Designing a minibinder against a Streptococcus ferus Activator of Hsp90 ATPase 1 family protein

Target sequence: MKINIASKDQFYNLSIQYEVDENVDEVWQLIATNSGFAKWFPELKIEDRADQKVLVFEMADFREEMTVRSYSPQRQIAYDWAGATITFTIEEIARGSQLVFEERIPKHFGNEFSTPSKDMAGWLVQNECLSHLLNGEKLPEVKKLQQKWESYVQSHIGDGN

Starting binder sequence: MPRPLTEEKVREIERRIERLIEALARRAGKSVEDPEMQEDKEELLEALERARREGSAEAFLEALRDLAEDQIVGMAAYHIARELGLIEEEEQ

Here is the predicted structure of the unmutated complex.
């Protein structure tokens, strides 16, 4: 994965880019449909409303709905994630697909249970899981990855408290 | 700002601890009876008792923060604390 973390004004921007052998349809089915979410991020699902789609986070009797900002099959899905914006973009390449993930996250994101570094690290973990699934590989050990990526992000932005 | 703990609030928190442990067990593919799940439950209950003795929710919130090791559990912990009135709502 090619990883970039930038700081601009009141935001951090995380970019994660990688290539997979699967075509854009296969990538789309995994990243943007409910059967796909069940494999890498089971707390998430897409639900239809009368005039839009929403992303639903559900755990421990809690349910949060977030706006889906873009839903372009085989091309792009984007949505709100608490105070951040998440975007996945899929591009066809000569042998498979290129997946580009972006998080635009406020520097003041979070609360006493979350920080920008914890959240960006969580998305790094999720993209590593996606890469493994799209290459037919065994899922990695998520807790160790969270610790690794959190340390990595903290070293780049300095919010390690 | 500090949040005082009434007996009614303590009982409400105890119910939410049970539901959180159920969700964590399901996420881990374990029974709520699993020793690891029971240890997490007891840590939260001990923190709640400390918070009650101190007259402040801080000990309980600290235990919730320690349990929230990733973004997913962190989101659940935040919403539990918010719904219980133990923290202020997130500013936009």
């Amino acid at each position: 994965m090619k990883i970039n973390i930038a700081s601009k004004d009141q935001f951090y921007n995380l970019s994660i880019q990688y290539e997979v052998d699967e075509n854009v349809d296969e990538v789309w089915q995994l990243i943007a449909t409910n059967s796909g979410f069940a494999k890498w991020f089971p707390e998430l699902k897409i639900e239809d409303r009368a005039d839009q789609k929403v992303l639903v986070f559900e755990m421990a009797d809690f349910r949060e709905e977030m706006t889906v900002r873009s839903y372009s099959p085989q091309r792009q899905i984007a949505y709100d994630w608490a105070g951040a914006t998440i975007t996945f973009t899929i591009e066809e390449i000569a042998r498979g697909s290129q997946l580009v993930f972006e998080e635009r996250i406020p520097k003041h994101f979070g609360n006493e249970f979350s920080t920008p570094s914890k959240d960006m690290a969580g998305w790094l973990v999720q993209n590593e899981c996606l890469s493994h699934l799209l290459n037919g590989e065994k899922l990695p050990e998520v807790k160790k990855l969270q610790q690794k990526w959190e340390s990595y992000v903290q070293s780049h932005i300095g919010d390690g408290n | 700002m500090p949040r005082p703990l009434t007996e009614e609030k303590v009982r409400e928190i105890e119910r939410r601890i049970e539901r959180l442990i159920e969700a964590l067990a399901r996420r881990a593919g374990k029974s709520v009876e699993d020793p690891e799940m029971q240890e997490d439950k007891e840590e939260l209950l001990e923190a709640l008792e400390r918070a009650r003795r101190e007259g402040s929710a801080e000990a309980f919130l600290e235990a919730l923060r320690d349990l929230a090791e990733d973004q997913i559990v962190g989101m659940a912990a935040y919403h539990i604390a918010r719904e219980l009135g133990l923290i202020e709502e997130e500013e936009q």

All the structures and binding outcomes here are computed, and none is measured.

1. Which direction does the predicted affinity move with R19A and Q71A in the binder? Downward. R19, on helix 1, forms a salt bridge with the target's D61, while Q71, on helix 4, lies against the target's W81 and G122 and hydrogen-bonds to D119 and the W123 backbone. Alanine is too short and nonpolar to keep these links. Either loss could explain the drop, and the starting design remains the best design so far.

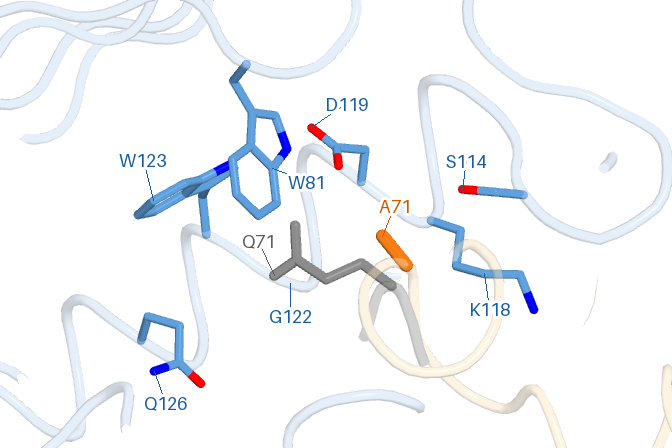
Q71A is shown near the target's W81, D119, G122 and W123, with the old side chain gray, the new one orange and target residues blue. Each close-up shows one of several predicted models, with close polar atoms joined by dashes; the text goes by what most predictions agree on, which may be fewer bonds.

2. Could L24R and R65H give the binder a tighter hold on the target? No, a much looser hold is predicted. On helix 3, H65 still touches the target's E112 and F113, but trades arginine's salt bridge with E112 for a backbone hydrogen bond. On helix 1, R24 brings a positive charge close to the target's positive K143. Both changes look electrostatically unfavorable, and neither is kept.

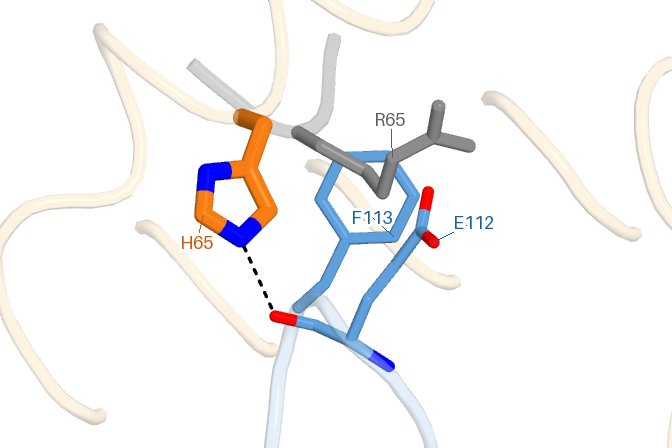
R65H is shown beside the target's E112 and F113.

3. Is the combination of R27K, Q71F and G74A neutral for predicted binding? No, it's beneficial. F71 gives up glutamine's hydrogen bonds, but its ring keeps the target's W81, D119 and G122 as neighbors and also meets F41, K118, W123 and Q126. A74 adds a methyl group against the target's F113 and K118, while K27 only grazes E43, the former salt-bridge partner of R27. Fuller nonpolar packing probably drives the gain, though no replacement is tested alone. This mutant becomes the best design so far.

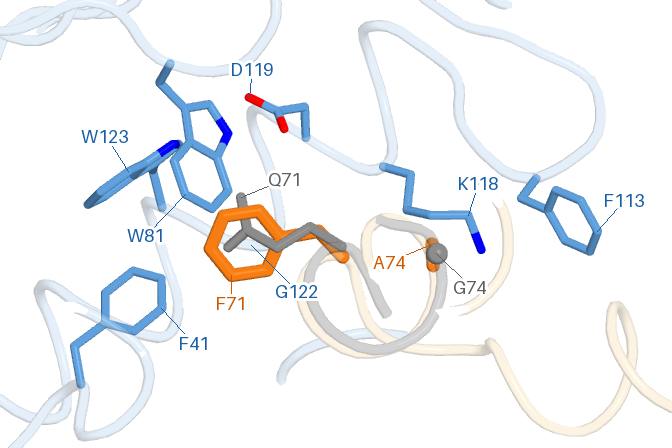
Q71F and G74A are shown among the target's F41, W81, F113, K118 and W123.

4. Where do L20I, I72H and A74N take the predicted affinity? Far downward. On helix 4, H72 hydrogen-bonds to the target's E43 and Q126 but leaves F57, and N74 bonds to the target's F113 backbone in place of alanine's snug contacts. I20, on helix 1, hardly reaches the target's A60. Binder residues A68 and E69 also lose their backbone bonds to the target's K118. The new polar links apparently cannot repay these losses, and the mutant is dropped.

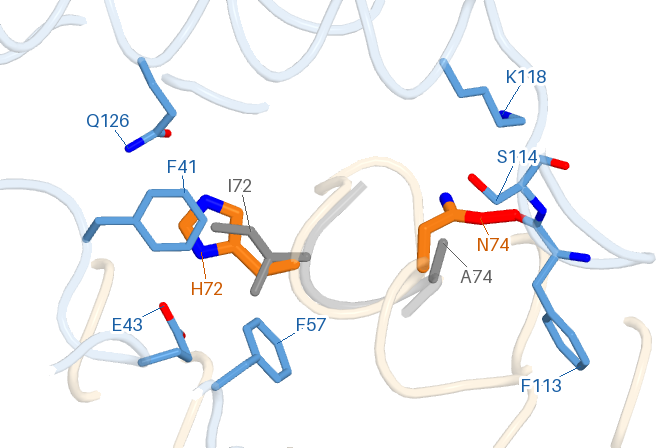
I72H and A74N are shown with the target's F41, E43, F57, F113 and Q126.

5. Could I72L tighten the binder's grip? Yes, the modelled grip is tighter. L72 keeps isoleucine's contacts with the target's F41, E43 and F57 and also reaches W81. The two side chains are the same size, but leucine branches farther from the backbone, which seems to suit this largely aromatic pocket. Here a single replacement earns the credit, and it joins the best design so far.

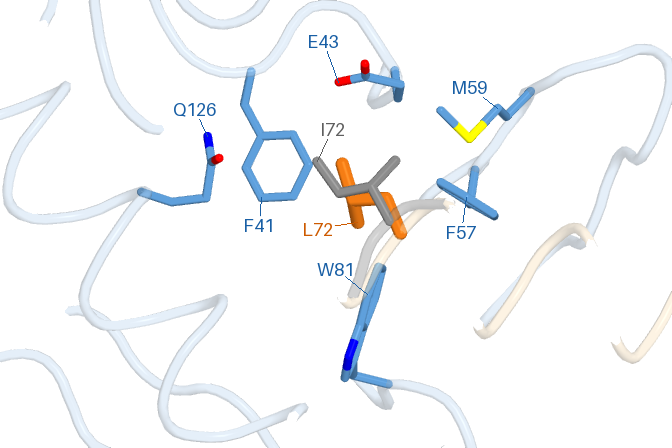
I72L is shown among the target's F41, E43, F57 and W81.

6. Are E69N and F71L neutral as far as predicted binding goes? No, they're strongly detrimental. L71 stays nonpolar but no longer reaches the target's F41, K118 or Q126, and its binder neighbor L72 loses touch with W81. In the loop before helix 4, N69 swaps bonds to the target's K118 and Q147 for one to Q146. Leucine may underfill the space that the ring occupies, though the loop change could share the blame. Both are discarded.

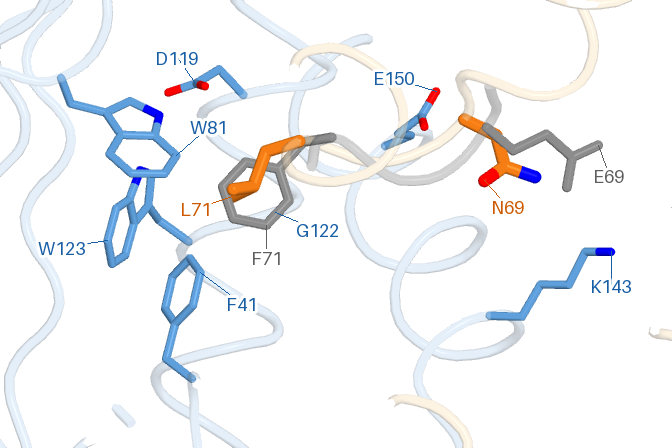
F71L and E69N are shown near the target's F41, W81, D119, W123 and K143.

7. Which way does the expected affinity go with D70E, L72Y and A77R? Sharply downward. The mutant has no reliable modelled position on the target, so its contacts are unknown. Beforehand, the loop residue D70 only brushes the target, L72 fills the aromatic pocket, and A77 on helix 4 rests on the target's F113. Tyrosine and arginine may be too bulky for those last two sites, but that is conjecture. None is kept.

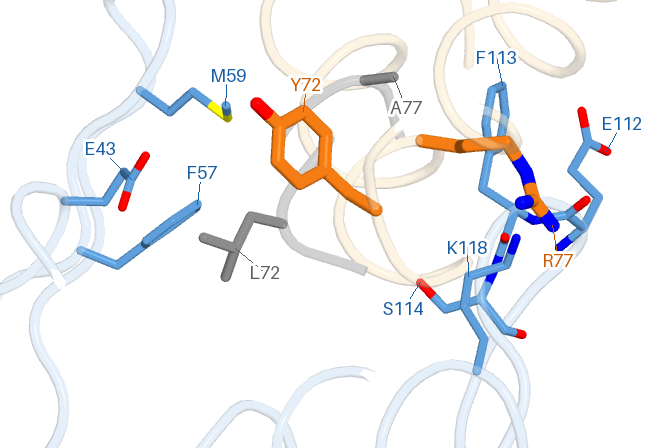
L72Y and A77R, overlaid on the earlier design's pose, are shown near the target's E43, F57, M59 and F113.

8. Might A23V, F71H and L72R give a firmer hold? No, the computed hold is looser. V23, on helix 1, touches the target's M59 and A60 just as alanine does. H71 hydrogen-bonds to the target's D119 but loses F41 and W81, and R72 forms a salt bridge with the target's E43 while also losing W81. Polar links again seem a poor exchange for contact with aromatic rings, and the mutant is set aside.

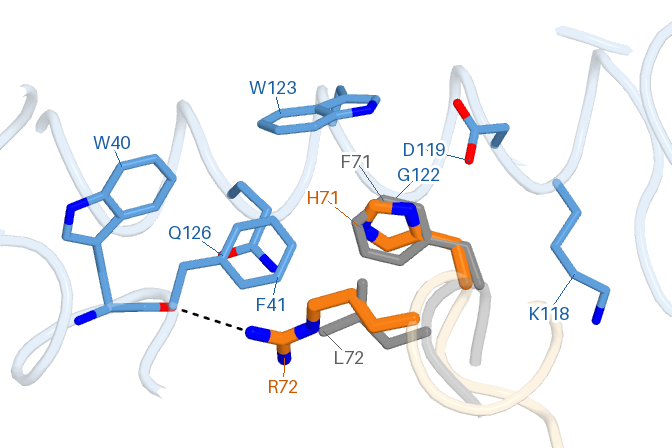
F71H and L72R are shown with the target's W40, F41, K118, D119 and W123.

9. Is pairing R65L with E83W a neutral change? No, it's predicted to be detrimental. L65 still lies against the target's F113 but has no charge to pair with E112, and the binder's K27 loses a salt bridge that it makes with the target's E43 in the best design so far. W83, on helix 4, finds no lasting contact. The lost charge pairs are a plausible cause, and neither replacement is kept.

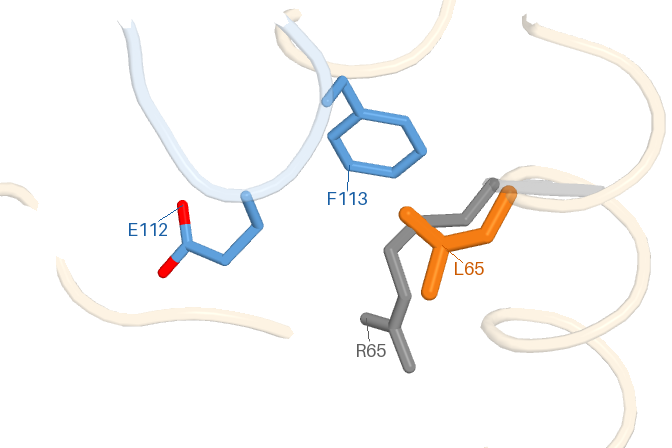
R65L is shown next to the target's E112 and F113.

10. Which direction does the predicted affinity move with L20A and R65L? Steeply downward. L65 again forfeits the salt bridge with the target's E112. A20 scarcely reaches the target's A60, and the binder's R19 loses contact with it too. The larger drop than in the previous mutant suggests that helix 1 needs leucine's reach here, although the two mutants also differ at binder position 83. This pair is also dropped.

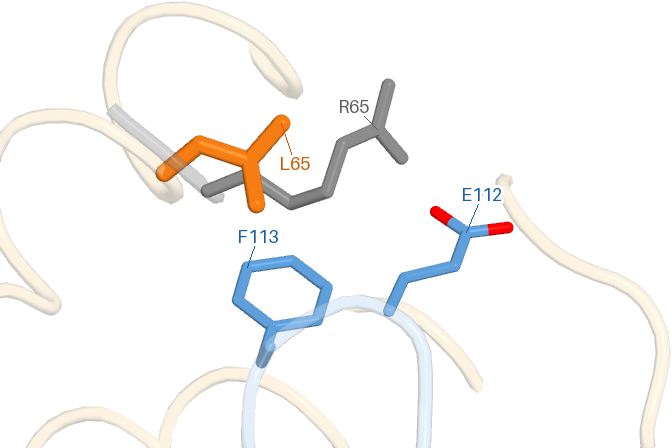
R65L is shown facing the target's E112 and F113.

11. Could K27R and E62K give the binder a tighter hold? Yes, a tighter hold is predicted. Back at position 27 on helix 1, arginine keeps lysine's salt bridge with the target's E43, and its longer, forked side chain also touches M59 and hydrogen-bonds to Q126. Binder position 62, on helix 3, has no stable target contact before or after. The contacts point to R27, but an effect of the charge reversal cannot be excluded. Both enter the best design so far.

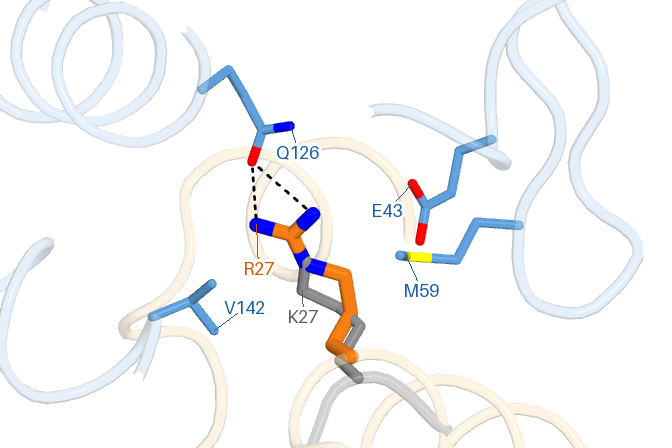
K27R is shown with the target's E43, M59 and Q126.

12. Is L20M a neutral change as far as predicted binding goes? Yes, neutral. Methionine lies against the target's A60 as leucine does, so either of these long nonpolar side chains seems adequate. The binder's I80 picks up contacts with the target's A60 and F62 without a clear benefit, and L20 stays.

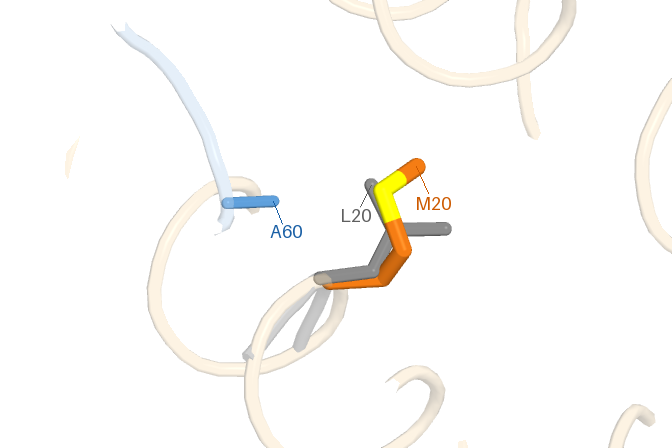
L20M is shown beside the target's A60.

13. Where does the modelled affinity go with A68T and V73I? Nowhere; it stays about level. In the loop, T68 keeps the backbone hydrogen bond to the target's K118 and adds contact with F113. On helix 4, I73 meets the target's M59 just as valine does. Small gains may be offset by losses elsewhere, including the binder's F71 backbone bond to the target's Q146. Neither is carried forward.

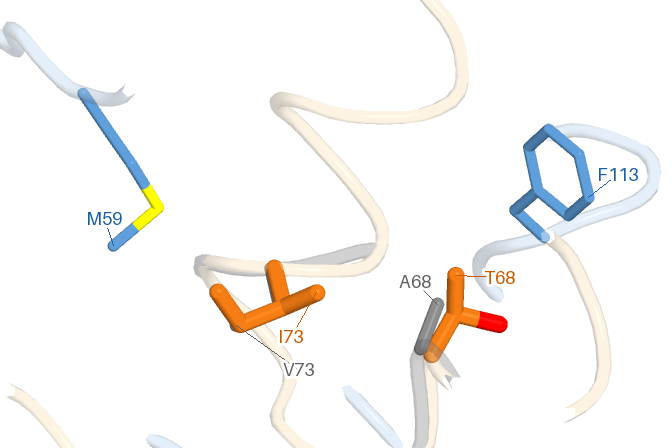
A68T and V73I are shown near the target's F113 and M59.

14. Could L64I and L72V strengthen the hold? No, the predicted hold is far looser. I64, on helix 3, still touches the target's F113, but the shorter V72 falls short of the target's W81. The binder's R27 also loses the target's M59, and F71 loses its bond to Q146. This fits the idea that position 72 should reach W81, though L64I may contribute. Both leucines stay.

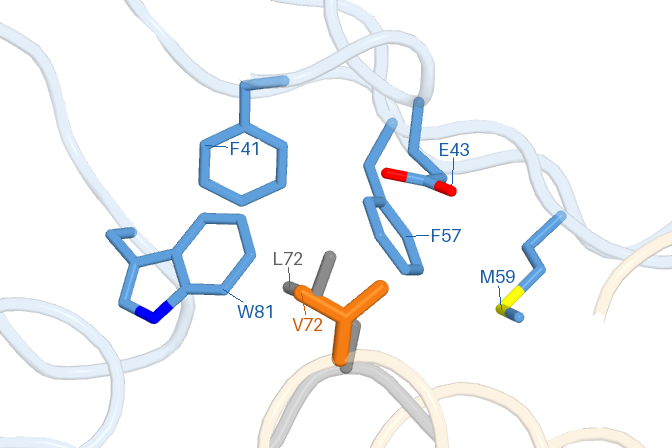
L72V is shown among the target's F41, E43, F57, M59 and W81.

15. Are F71W, M75L and A76L, all on helix 4, neutral together? No, they're predicted to be highly detrimental. W71 keeps phenylalanine's side-chain contacts, but L75 retains only the target's W81, losing F57 and A82, and L76 shifts from F57 toward A60. On helix 1, the binder's R16 and L20 lose the target's A60. Added bulk or a poorer shape may disturb how the helices sit, and none of these is kept.

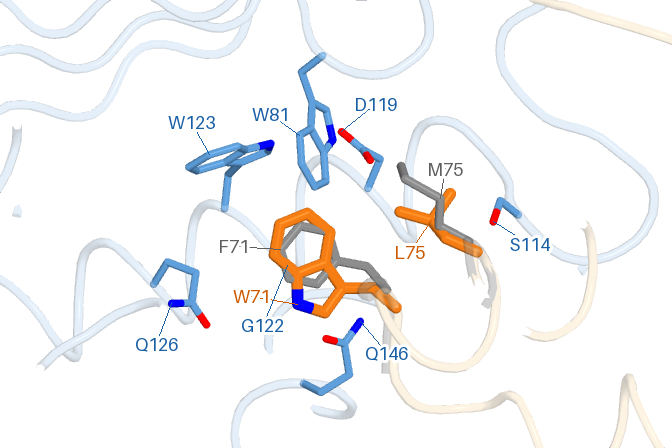
F71W and M75L are shown with the target's W81, D119, W123, Q126 and Q146.

16. Which direction does the computed affinity move with R16Y, R19A and R65K? A long way downward. On helix 1, Y16 touches the target's F62 but gives up arginine's hydrogen bond to the A60 backbone, and A19 cannot pair with the target's D61. K65 loses the target's E112, and the binder's R27 loses its salt bridge with E43. These arginines probably help anchor the edges of the interface, and all are retained.

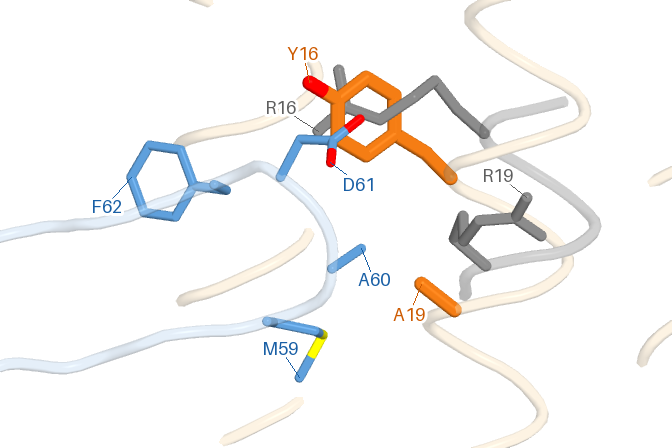
R19A and R16Y are shown near the target's A60, D61 and F62.

17. Could L72H give the binder a tighter hold? No, a looser hold is predicted. H72 keeps the target's F41, E43, F57 and M59 as neighbors but misses W81, and the binder's F71 loses its backbone bond to Q146. With no other replacement involved, histidine is clearly the less favored residue, probably because a flat, polar ring fills this pocket less well. L72 stays.

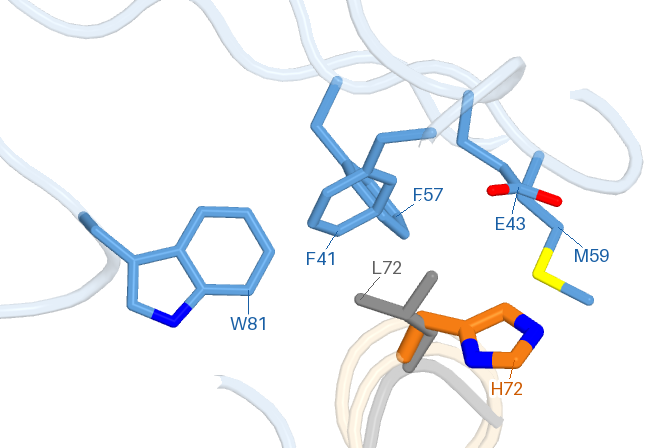
L72H is shown among the target's F41, E43, F57, M59 and W81.

The best design overall is mutant 11, predicted to bind far better than the starting design. It carries E62K, Q71F, I72L and G74A, with R27 restored.

Final binder sequence: MPRPLTEEKVREIERRIERLIEALARRAGKSVEDPEMQEDKEELLEALERARREGSAEAFLKALRDLAEDFLVAMAAYHIARELGLIEEEEQ

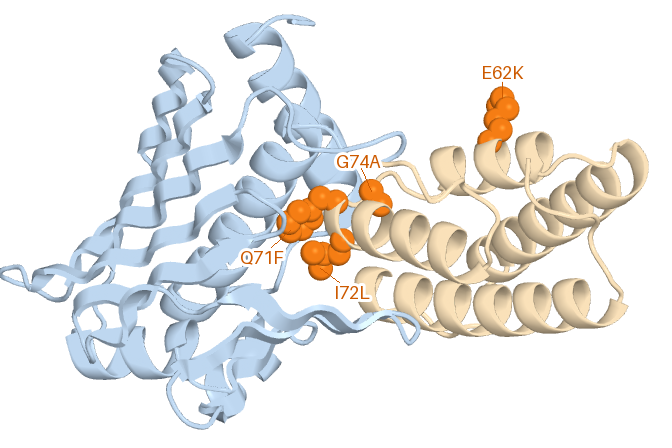
The final complex is shown with the target pale blue, the binder pale orange and the side chains that differ from the start as orange spheres.

The predictions favor a binder whose helix 4 presents well-fitted nonpolar side chains to the target's aromatic residues. Phenylalanine at binder position 71 spans the target's F41, W81 and W123. Leucine at 72, the best-supported choice, reaches the target's W81 as well as F41 and F57, and methionine at 75 meets F57, W81 and A82. Alanines at binder positions 74, 76 and 77 sit close against the target's F113, F57 and M59.

Around this core, the predictions favor arginines at binder positions 16, 19, 27 and 65, facing the target's A60 backbone, D61, E43 and E112 respectively. Leucine or methionine suits binder position 20, and the backbone of loop residues 68 and 69 bonds to the target's K118.

The predictions argue against polar or shorter side chains at binder positions 71 and 72, extra bulk at 71, 72, 76 or 77, removal of the flanking arginines, and positive charge near the target's K143. Most of these warnings come from mutants with several replacements, so they are less certain than the preference for leucine over isoleucine or histidine at 72.